# Nanobody designs against the PH domain of actin filament-associated protein 1-like 2

Target, the PH domain of Xenopus laevis actin filament-associated protein 1-like 2: ALETSNYLNVLINSQWKSRYCCIKDGQLHFYQDRNKTKNAAQPVSLIGCDIIPQPTQDHLYSFRILQNGEELATLEAKSSEDMGHWLGLLLLESG

Starting nanobody (VHH), numbered sequentially along the chain: QVQLVESGGGLVQAGGSLRLSCGASGTNSRAFFTGWYRQASGKQRELVASITLGDITDYADSVKGRFTISRDNAKNTVYLQMNSLKPEDTAVYYCKAYILAGRRVDEYWGQGTQVTVSS

In silico complex, binder last:
């Protein structure tokens, strides 16, 4: 089984930052690191969201989480494999 | 039971072409990721081409312009068209896919197909 927690780059105030991201109870949680001692952002509810790949020249493995057309998060995976992994997990939860 | 089966390998002279197929059986679910990997004797397995949801493709620098990955959803099959083959492309080629199995996304590998490019 593929892991539901790992590091992703998250776009925050126009800067990419590494965050430990966890899927739990239909939400995507963001922590400063794998110890989960400090929340780094508000969780994003995945229910009913659209998960859309949005590659660019500098960020080939990026994707967005949208709710009713509003962007809730922009994330970047580490590779095409990693992107496929996260897209699958997030879409399963959005359903 | 979900299974990936590679086919299309063989012996070919340098400059030639081969088309590999990766067929998924035991499921009607589409893959979120399919990658072609290769492993030459004594070397580490490396990703050479991939296709993800939304038909986003990616290629290793060593094969860009020569290899093309594509998908036929009706046949649940992913292809790797390999043109202008070189001896250094000689390897066992494997496909890997991430496919929904119940309430989980699981990883599957094929058994591999040999590609041998003679000079």
């Amino acid at each position: 089984a593929l892991e539901t927690s790992n590091y992703l780059n998250v776009l925050i105030n126009s800067q990419w930052k590494s965050r430990y991201c966890c899927i739990k109870d239909g939400q995507l949680h963001f922590y400063q690191d794998r110890n989960k001692t400090k929340n780094a952002a508000q969780p994003v509810s995945l229910i009913g969201c659209d998960i859309i790949p949005q590659p660019t020249q500098d960020h080939l493995y990026s994707f967005r989480i949208l709710q009713n057309g509003e962007e809730l998060a922009t994330l970047e995976a580490k590779s095409s494999e990693d992107m496929g992994h996260w897209l699958g997990l997030l879409l399963l939860e959005s359903g | 039971q979900v299974q990936l089966v590679e086919s299309g390998g063989g012996l070919v002279q340098a400059g030639g072409s081969l088309r590999l197929s990766c067929g998924a059986s035991g499921t009607n679910s589409r893959a979120f990721f399919t990658g072609w990997y290769r492993q030459a004797s004594g070397k580490q397995r490396e990703l050479v081409a991939s296709i993800t949801l939304g038909d986003i493709t990616d290629y290793a620098d060593s094969v860009k312009g020569r290899f093309t990955i594509s998908r036929d959803n009706a046949k649940n099959t992913v292809y790797l068209q390999m043109n202008s083959l070189k001896p250094e492309d000689t390897a066992v080629y494997y496909c890997k896919a991430y496919i929904l199995a119940g309430r989980r996304v699981d990883e599957y590998w094929g058994q591999g197909t040999q590609v041998t490019v003679s000079s």

All structures and changes in binding described here were predicted by computation, and none was checked by measurement.

## 1. Thr52Val

Thr52Val was predicted to strengthen binding relative to the starting design. In the binder's CDR2, threonine and valine both rested against target Ser80 and Met83, although binder Asp58 lost its packing against target Tyr61. Replacing a hydroxyl with a methyl preserves the shape and probably suited the nonpolar methionine. This design became the parent sequence, the best so far and the basis for subsequent mutations.

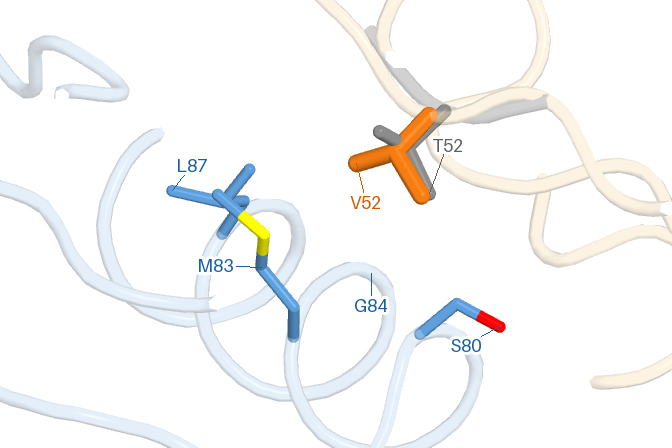
Thr52Val, with the old side chain in gray, the new one in orange, and target Ser80, Met83, Gly84 and Leu87 in blue. In every panel, a dashed line is a polar contact in that particular model; the description keeps to bonds found in a majority of the models.

## 2. Tyr98Lys + Arg104Pro

Predicted affinity decreased with Tyr98Lys + Arg104Pro, both in CDR3, and neither was kept. Tyr98 had covered target Leu2, Glu81, Gly84 and His85. Lysine formed a salt bridge with Glu81 and a hydrogen bond to His85 but left the other two, while Pro104 gave up arginine's faint contacts. Binder Glu107 also came near the like-charged target Glu81. The new polar bonds may not have compensated for the ring, though proline could share the blame.

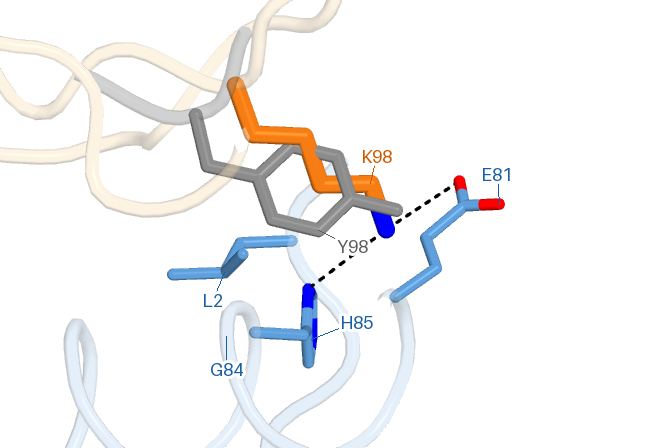
Tyr98Lys with target Leu2, Glu81, Gly84 and His85.

## 3. Phe33Met + Val105Pro

Phe33Met + Val105Pro scored far below the parent sequence and was discarded. In CDR1, Phe33 had lain against target Ser80 and Glu81, whereas methionine reached only Glu81. In CDR3, proline kept valine's contact with target Gly88 but exchanged Leu2 for Leu92. Losing a flat aromatic face or constraining the loop backbone could each have been costly.

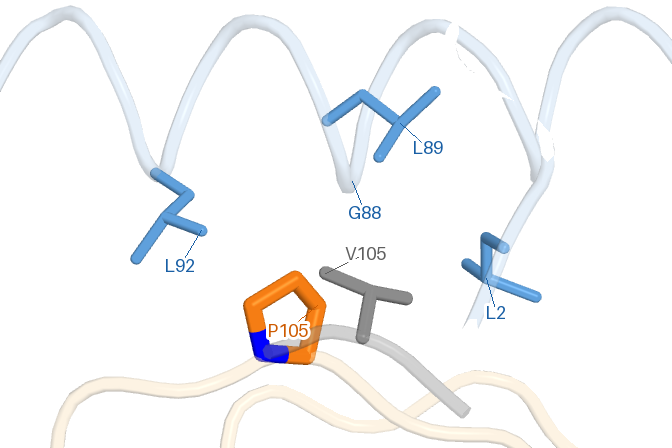
Val105Pro with target Leu2, Gly88, Leu89 and Leu92.

## 4. Phe32Val + Arg103Gly

The predicted effect of Phe32Val + Arg103Gly was positive, and the pair entered the parent sequence. In CDR1, valine retained phenylalanine's contact with target Gly88 but no longer reached Leu91. CDR3 position 103 only grazed target Leu92 before and after. The contacts do not explain the gain, and neither mutation can be credited alone.

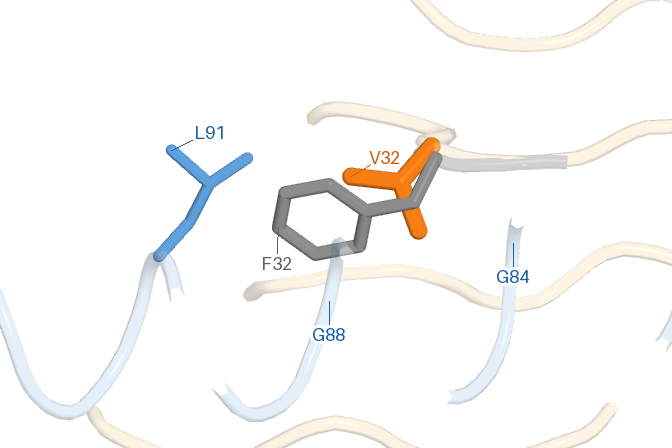
Phe32Val with target Gly84, Gly88 and Leu91.

## 5. Leu53Asn + Ile56Glu

Leu53Asn + Ile56Glu was predicted to be severely damaging and was dropped. Binder Leu53 had sat at the edge of target Pro53, Leu87 and Leu91, and Ile56 had leaned on target Pro53 and Pro55. The variant could not be placed reliably on the target, so its contacts are unknown. An amide and a carboxylate in CDR2 were probably poor partners for this hydrophobic surface.

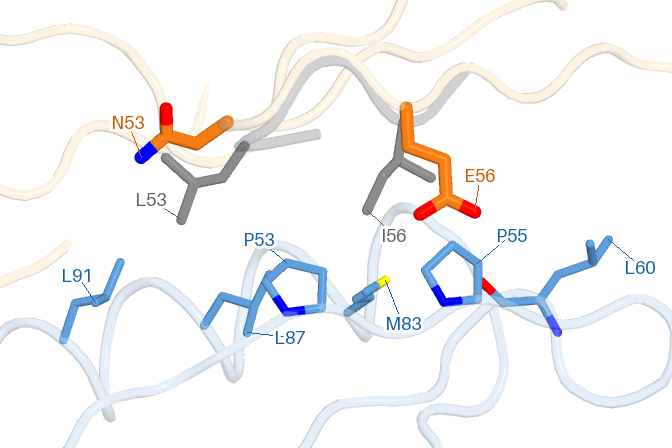
Leu53Asn + Ile56Glu laid onto the earlier pose, with target Pro53, Pro55, Leu60, Met83, Leu87 and Leu91.

## 6. Ile56Phe

Ile56Phe scored about level with the parent sequence and was not adopted. The ring kept target Pro55, left Pro53 and reached Leu60, Tyr61 and Met83, while binder Val52 lost target Ser80. There was evidently room for a larger hydrophobic residue, but its gains may have been offset by these losses.

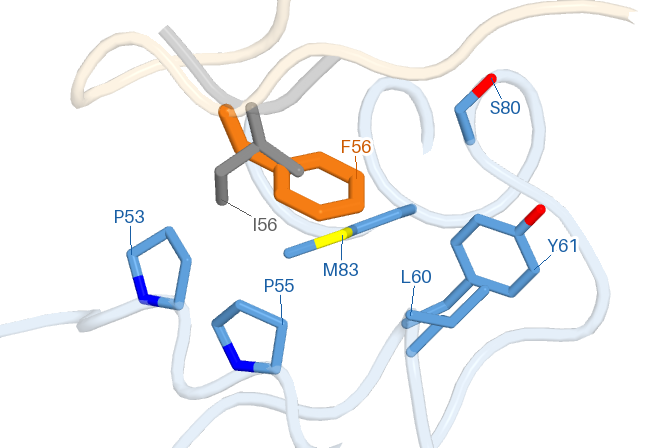
Ile56Phe with target Pro53, Pro55, Leu60, Tyr61, Ser80 and Met83.

## 7. Arg30Tyr + Val32Ile

Predicted affinity was essentially unchanged by Arg30Tyr + Val32Ile, so the parent sequence stayed. CDR1 position 30 had no consistent target contact with either side chain. Isoleucine added target Gly84 and Leu87 to valine's contact with Gly88, yet this wider coverage of the helix brought no evident benefit.

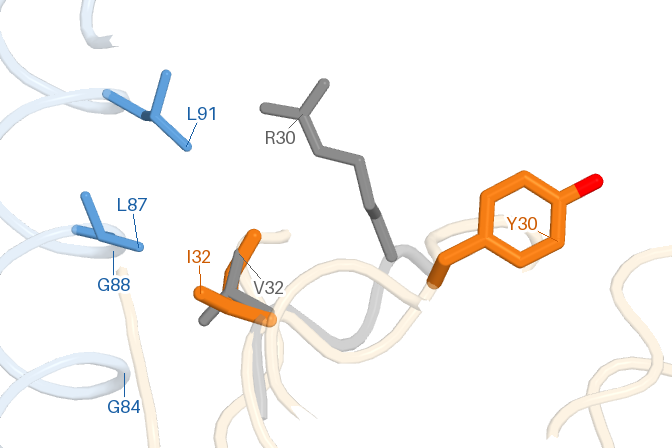
Arg30Tyr + Val32Ile with target Gly84, Leu87, Gly88 and Leu91.

## 8. Val32Gln

Val32Gln was predicted to weaken binding and was rejected. Glutamine touched target Gly84 as well as valine's partner Gly88, but formed no hydrogen bond to the target. Its amide probably paid a price for leaving water beside a helix face made of glycines and leucines.

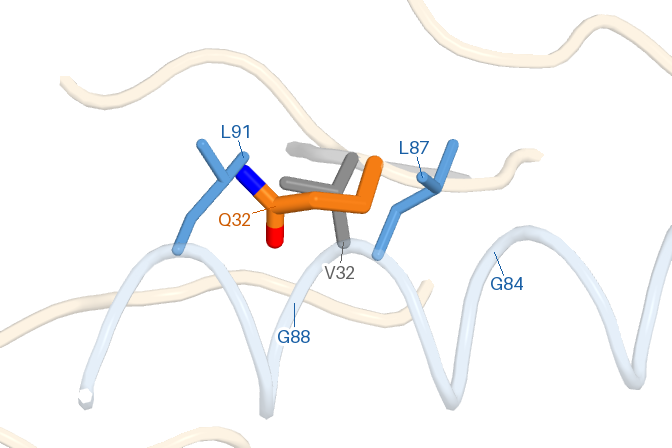
Val32Gln with target Gly84, Leu87, Gly88 and Leu91.

## 9. Arg30Phe + Tyr98Trp

Arg30Phe + Tyr98Trp scored below the parent sequence and was set aside. Phe30 brushed target Leu91, where arginine had made no steady contact, and binder Ile56 gained target Met83. Of tyrosine's four partners on the target, Trp98 kept only His85, losing Leu2, Glu81 and Gly84. A poor fit of the larger ring seems the likelier cause, although it was not tested alone.

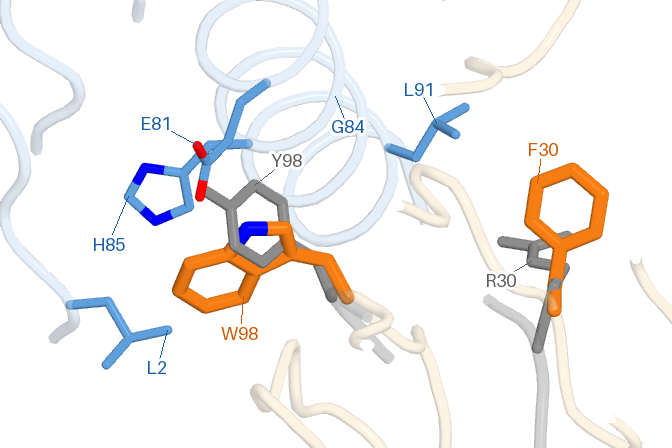
Arg30Phe + Tyr98Trp with target Leu2, Glu81, Gly84, His85 and Leu91.

## 10. Gly103Ser

Gly103Ser was predicted to be tolerated but offered no gain, so glycine remained. Both residues made only marginal contact with target Leu92. This CDR3 position appeared too peripheral for an added hydroxyl to matter.

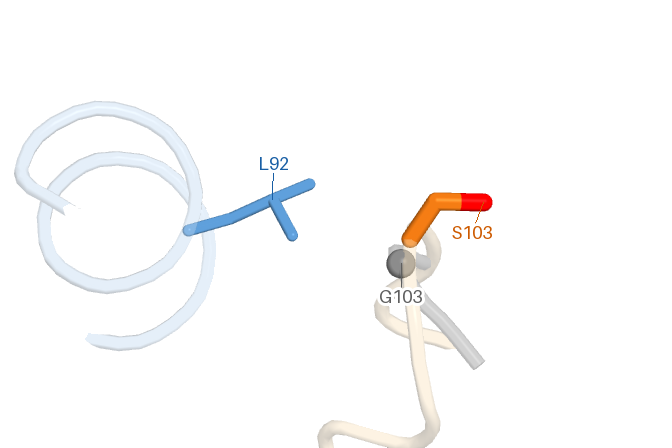
Gly103Ser with target Leu92.

## 11. Asp58Ser + Val105Arg

With Asp58Ser + Val105Arg, predicted affinity decreased sharply, and neither mutation was retained. In CDR2, serine preserved aspartate's hydrogen bond to target Tyr61 but not the packing it had in the parent sequence. Val105 had nestled against target Leu2, Gly88 and Leu89, whereas arginine merely skimmed Gly84, His85 and Leu92. Binder Ile56 and Leu100 also shifted their contacts. Putting a long, charged side chain into a leucine-lined site plausibly accounted for much of the loss.

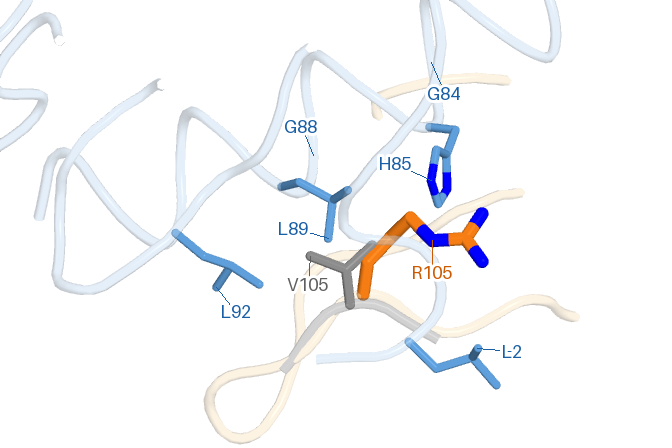
Val105Arg with target Leu2, Gly84, His85, Gly88, Leu89 and Leu92.

## 12. Leu53Phe + Leu100Ile

Leu53Phe + Leu100Ile was predicted to be advantageous and became the new parent sequence. Phenylalanine settled against target Pro53, Leu87 and Leu91, which leucine had only just reached. In CDR3, isoleucine kept target Leu92 and added Gly88. Both mutations extended nonpolar contact, and either or both could have produced the gain.

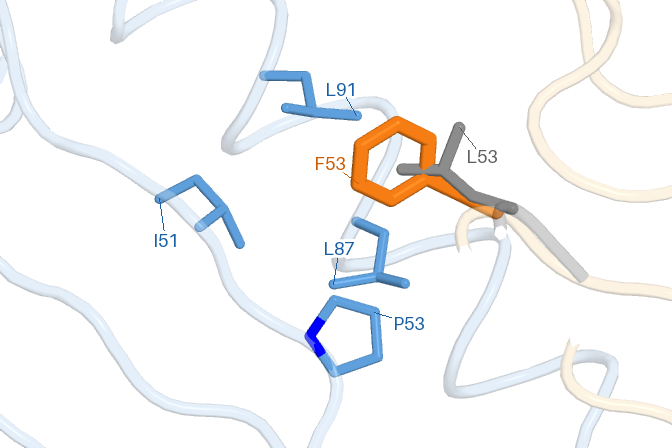
Leu53Phe with target Ile51, Pro53, Leu87 and Leu91.

## 13. Phe33Asn

The predicted effect of Phe33Asn was strongly negative, so phenylalanine stayed. Asparagine hydrogen-bonded to the backbone of target Ser80 and touched Gly84, but gave up the ring's packing against Ser80 and Glu81. Binder Val32 gained target Leu87, and Val105 lost target Leu92. One hydrogen bond apparently could not replace the broad aromatic surface.

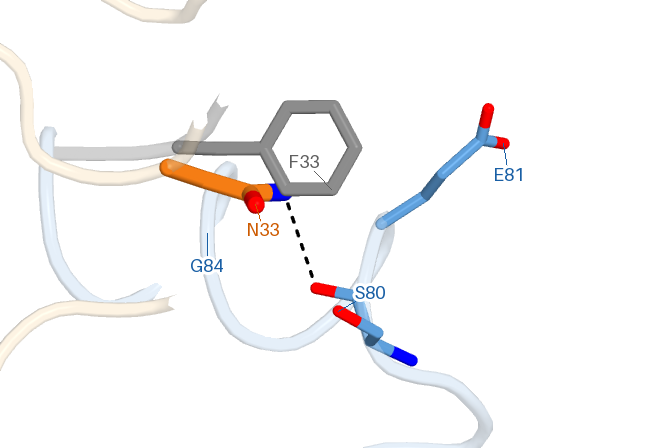
Phe33Asn with target Ser80, Glu81 and Gly84.

## 14. Gly103Leu

Gly103Leu left predicted binding about where it was and was not carried forward. Like glycine, leucine hardly met target Leu92, while framework Leu47 of the binder picked up target Glu81. Together with the serine result, this suggested that position 103 contributed little directly to the interface.

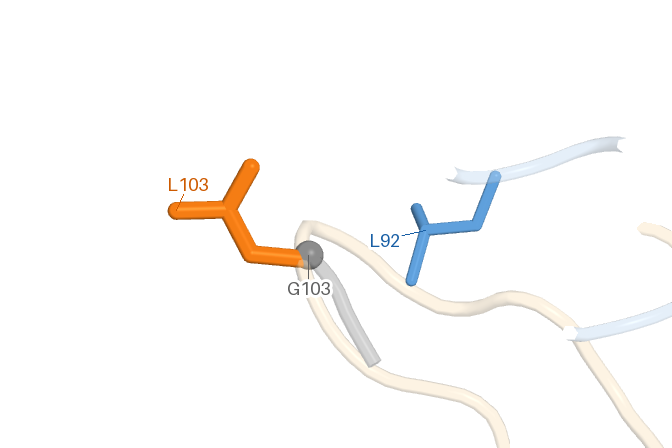
Gly103Leu with target Leu92.

## 15. Phe53Ile + Lys96Val

Phe53Ile + Lys96Val was predicted to weaken binding greatly and was discarded. Isoleucine made only slight contact with target Pro53, Leu87 and Leu91, where phenylalanine had fitted closely. In CDR3, Val96 lost lysine's salt bridge to target Glu81 and had no stable contact of its own. Binder Leu47 touched Glu81 but could not balance its charge, which may have been the larger problem.

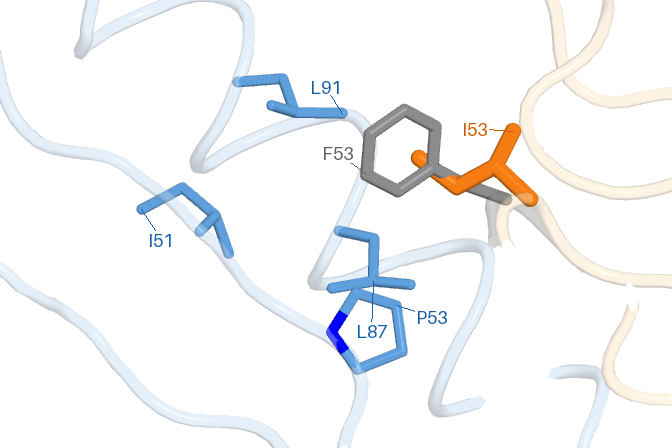
Phe53Ile with target Ile51, Pro53, Leu87 and Leu91.

## 16. Phe33Leu

Phe33Leu scored far below the parent sequence, which was retained. Leucine held target Glu81 but lost Ser80, and binder Tyr98 also lost Glu81. New contacts from binder Val32 to target Gly84 and Leu87 did not make up for this. Hydrophobicity alone seemed insufficient at position 33, pointing to the ring's size and flatness.

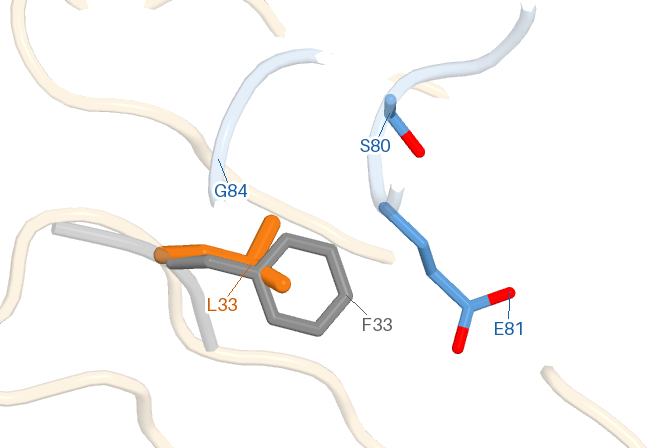
Phe33Leu with target Ser80, Glu81 and Gly84.

## 17. Phe33Met + Ile56Thr

Predicted affinity decreased steeply for Phe33Met + Ile56Thr, and the design was dropped. Methionine touched target Glu81 and Gly84 but lost Ser80, while threonine kept target Pro55 and lost Pro53. Binder Val32 spread further along the helix, and Phe53 lost target Leu87. The result matched the other replacements of Phe33, although the more polar Thr56 may have contributed.

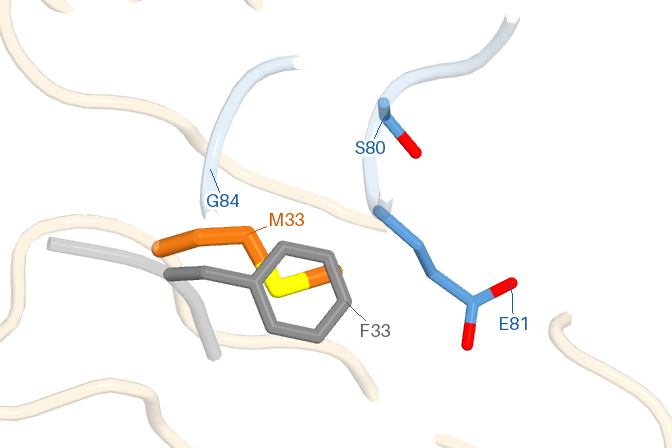
Phe33Met with target Ser80, Glu81 and Gly84.

## 18. Phe53Ile + Ile56Val

Phe53Ile + Ile56Val was predicted to be neutral and was not adopted. Of phenylalanine's three target partners, Ile53 kept only Leu91. Val56 held target Pro55 and traded Pro53 for Leu60 and Met83, and binder Asp58 also gained Leu60. Unless these contacts masked a loss, Ile53 was tolerated, which implicates Lys96Val in design 15.

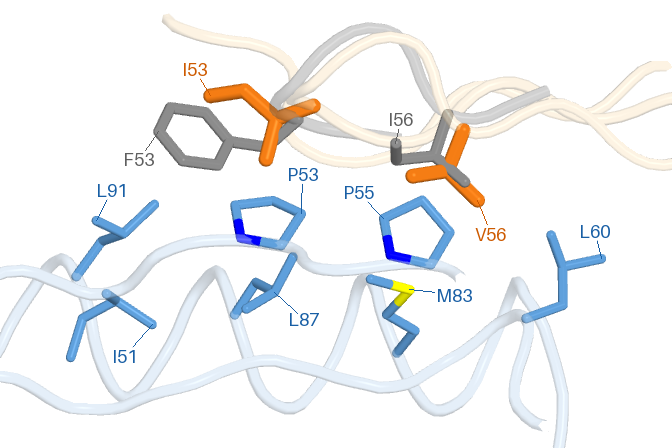
Phe53Ile + Ile56Val with target Ile51, Pro53, Pro55, Leu60, Met83, Leu87 and Leu91.

## Best design and what the target favors

Design 12 was the best overall, carrying Phe32Val + Thr52Val + Leu53Phe + Leu100Ile + Arg103Gly. It was predicted to bind far more strongly than the starting design, and its interface was modelled with confidence.

Its sequence: QVQLVESGGGLVQAGGSLRLSCGASGTNSRAVFTGWYRQASGKQRELVASIVFGDITDYADSVKGRFTISRDNAKNTVYLQMNSLKPEDTAVYYCKAYIIAGGRVDEYWGQGTQVTVSS

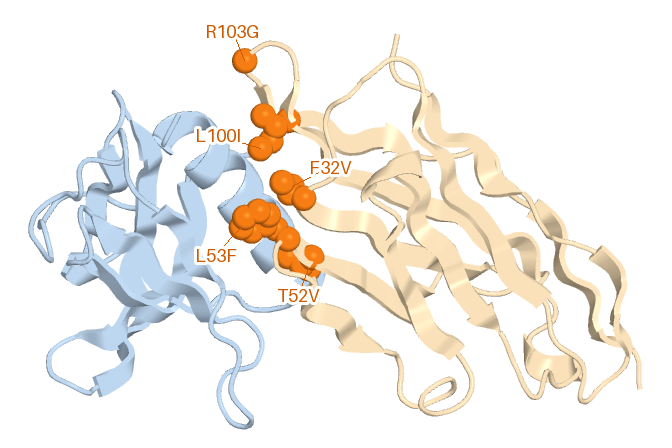
The final complex, with the target in pale blue, the binder in pale orange and side chains that differ from the start as orange spheres.

The predictions favored a binder built around the target helix from Ser80 to Leu92. At its polar end, they favored Phe33 against target Ser80 and Glu81, Lys96 paired with Glu81, and Tyr98 spanning Leu2, Glu81, Gly84 and His85. Hydrogen bonds from binder Tyr37, Ser50 and Asp58 to target Glu81, Ser80 and Tyr61, respectively, were also present, though their value was not tested separately.

Elsewhere, the predictions favored nonpolar side chains: valine or isoleucine at binder position 32 over target Gly88, Val52 beside Met83, and Ile100 and Val105 around Gly88 and Leu92. Binder positions 53 and 56 accepted several hydrophobic shapes against the target's prolines and leucines, and position 103 accepted glycine, serine or leucine.

The predictions argued most clearly against replacing Phe33 or putting glutamine at position 32. On the weaker evidence of paired mutations, they also disfavored removing Lys96, changing Tyr98 or Val105, and placing polar or charged residues at positions 53 and 56. Extra contacts or hydrogen bonds did not by themselves improve predicted binding.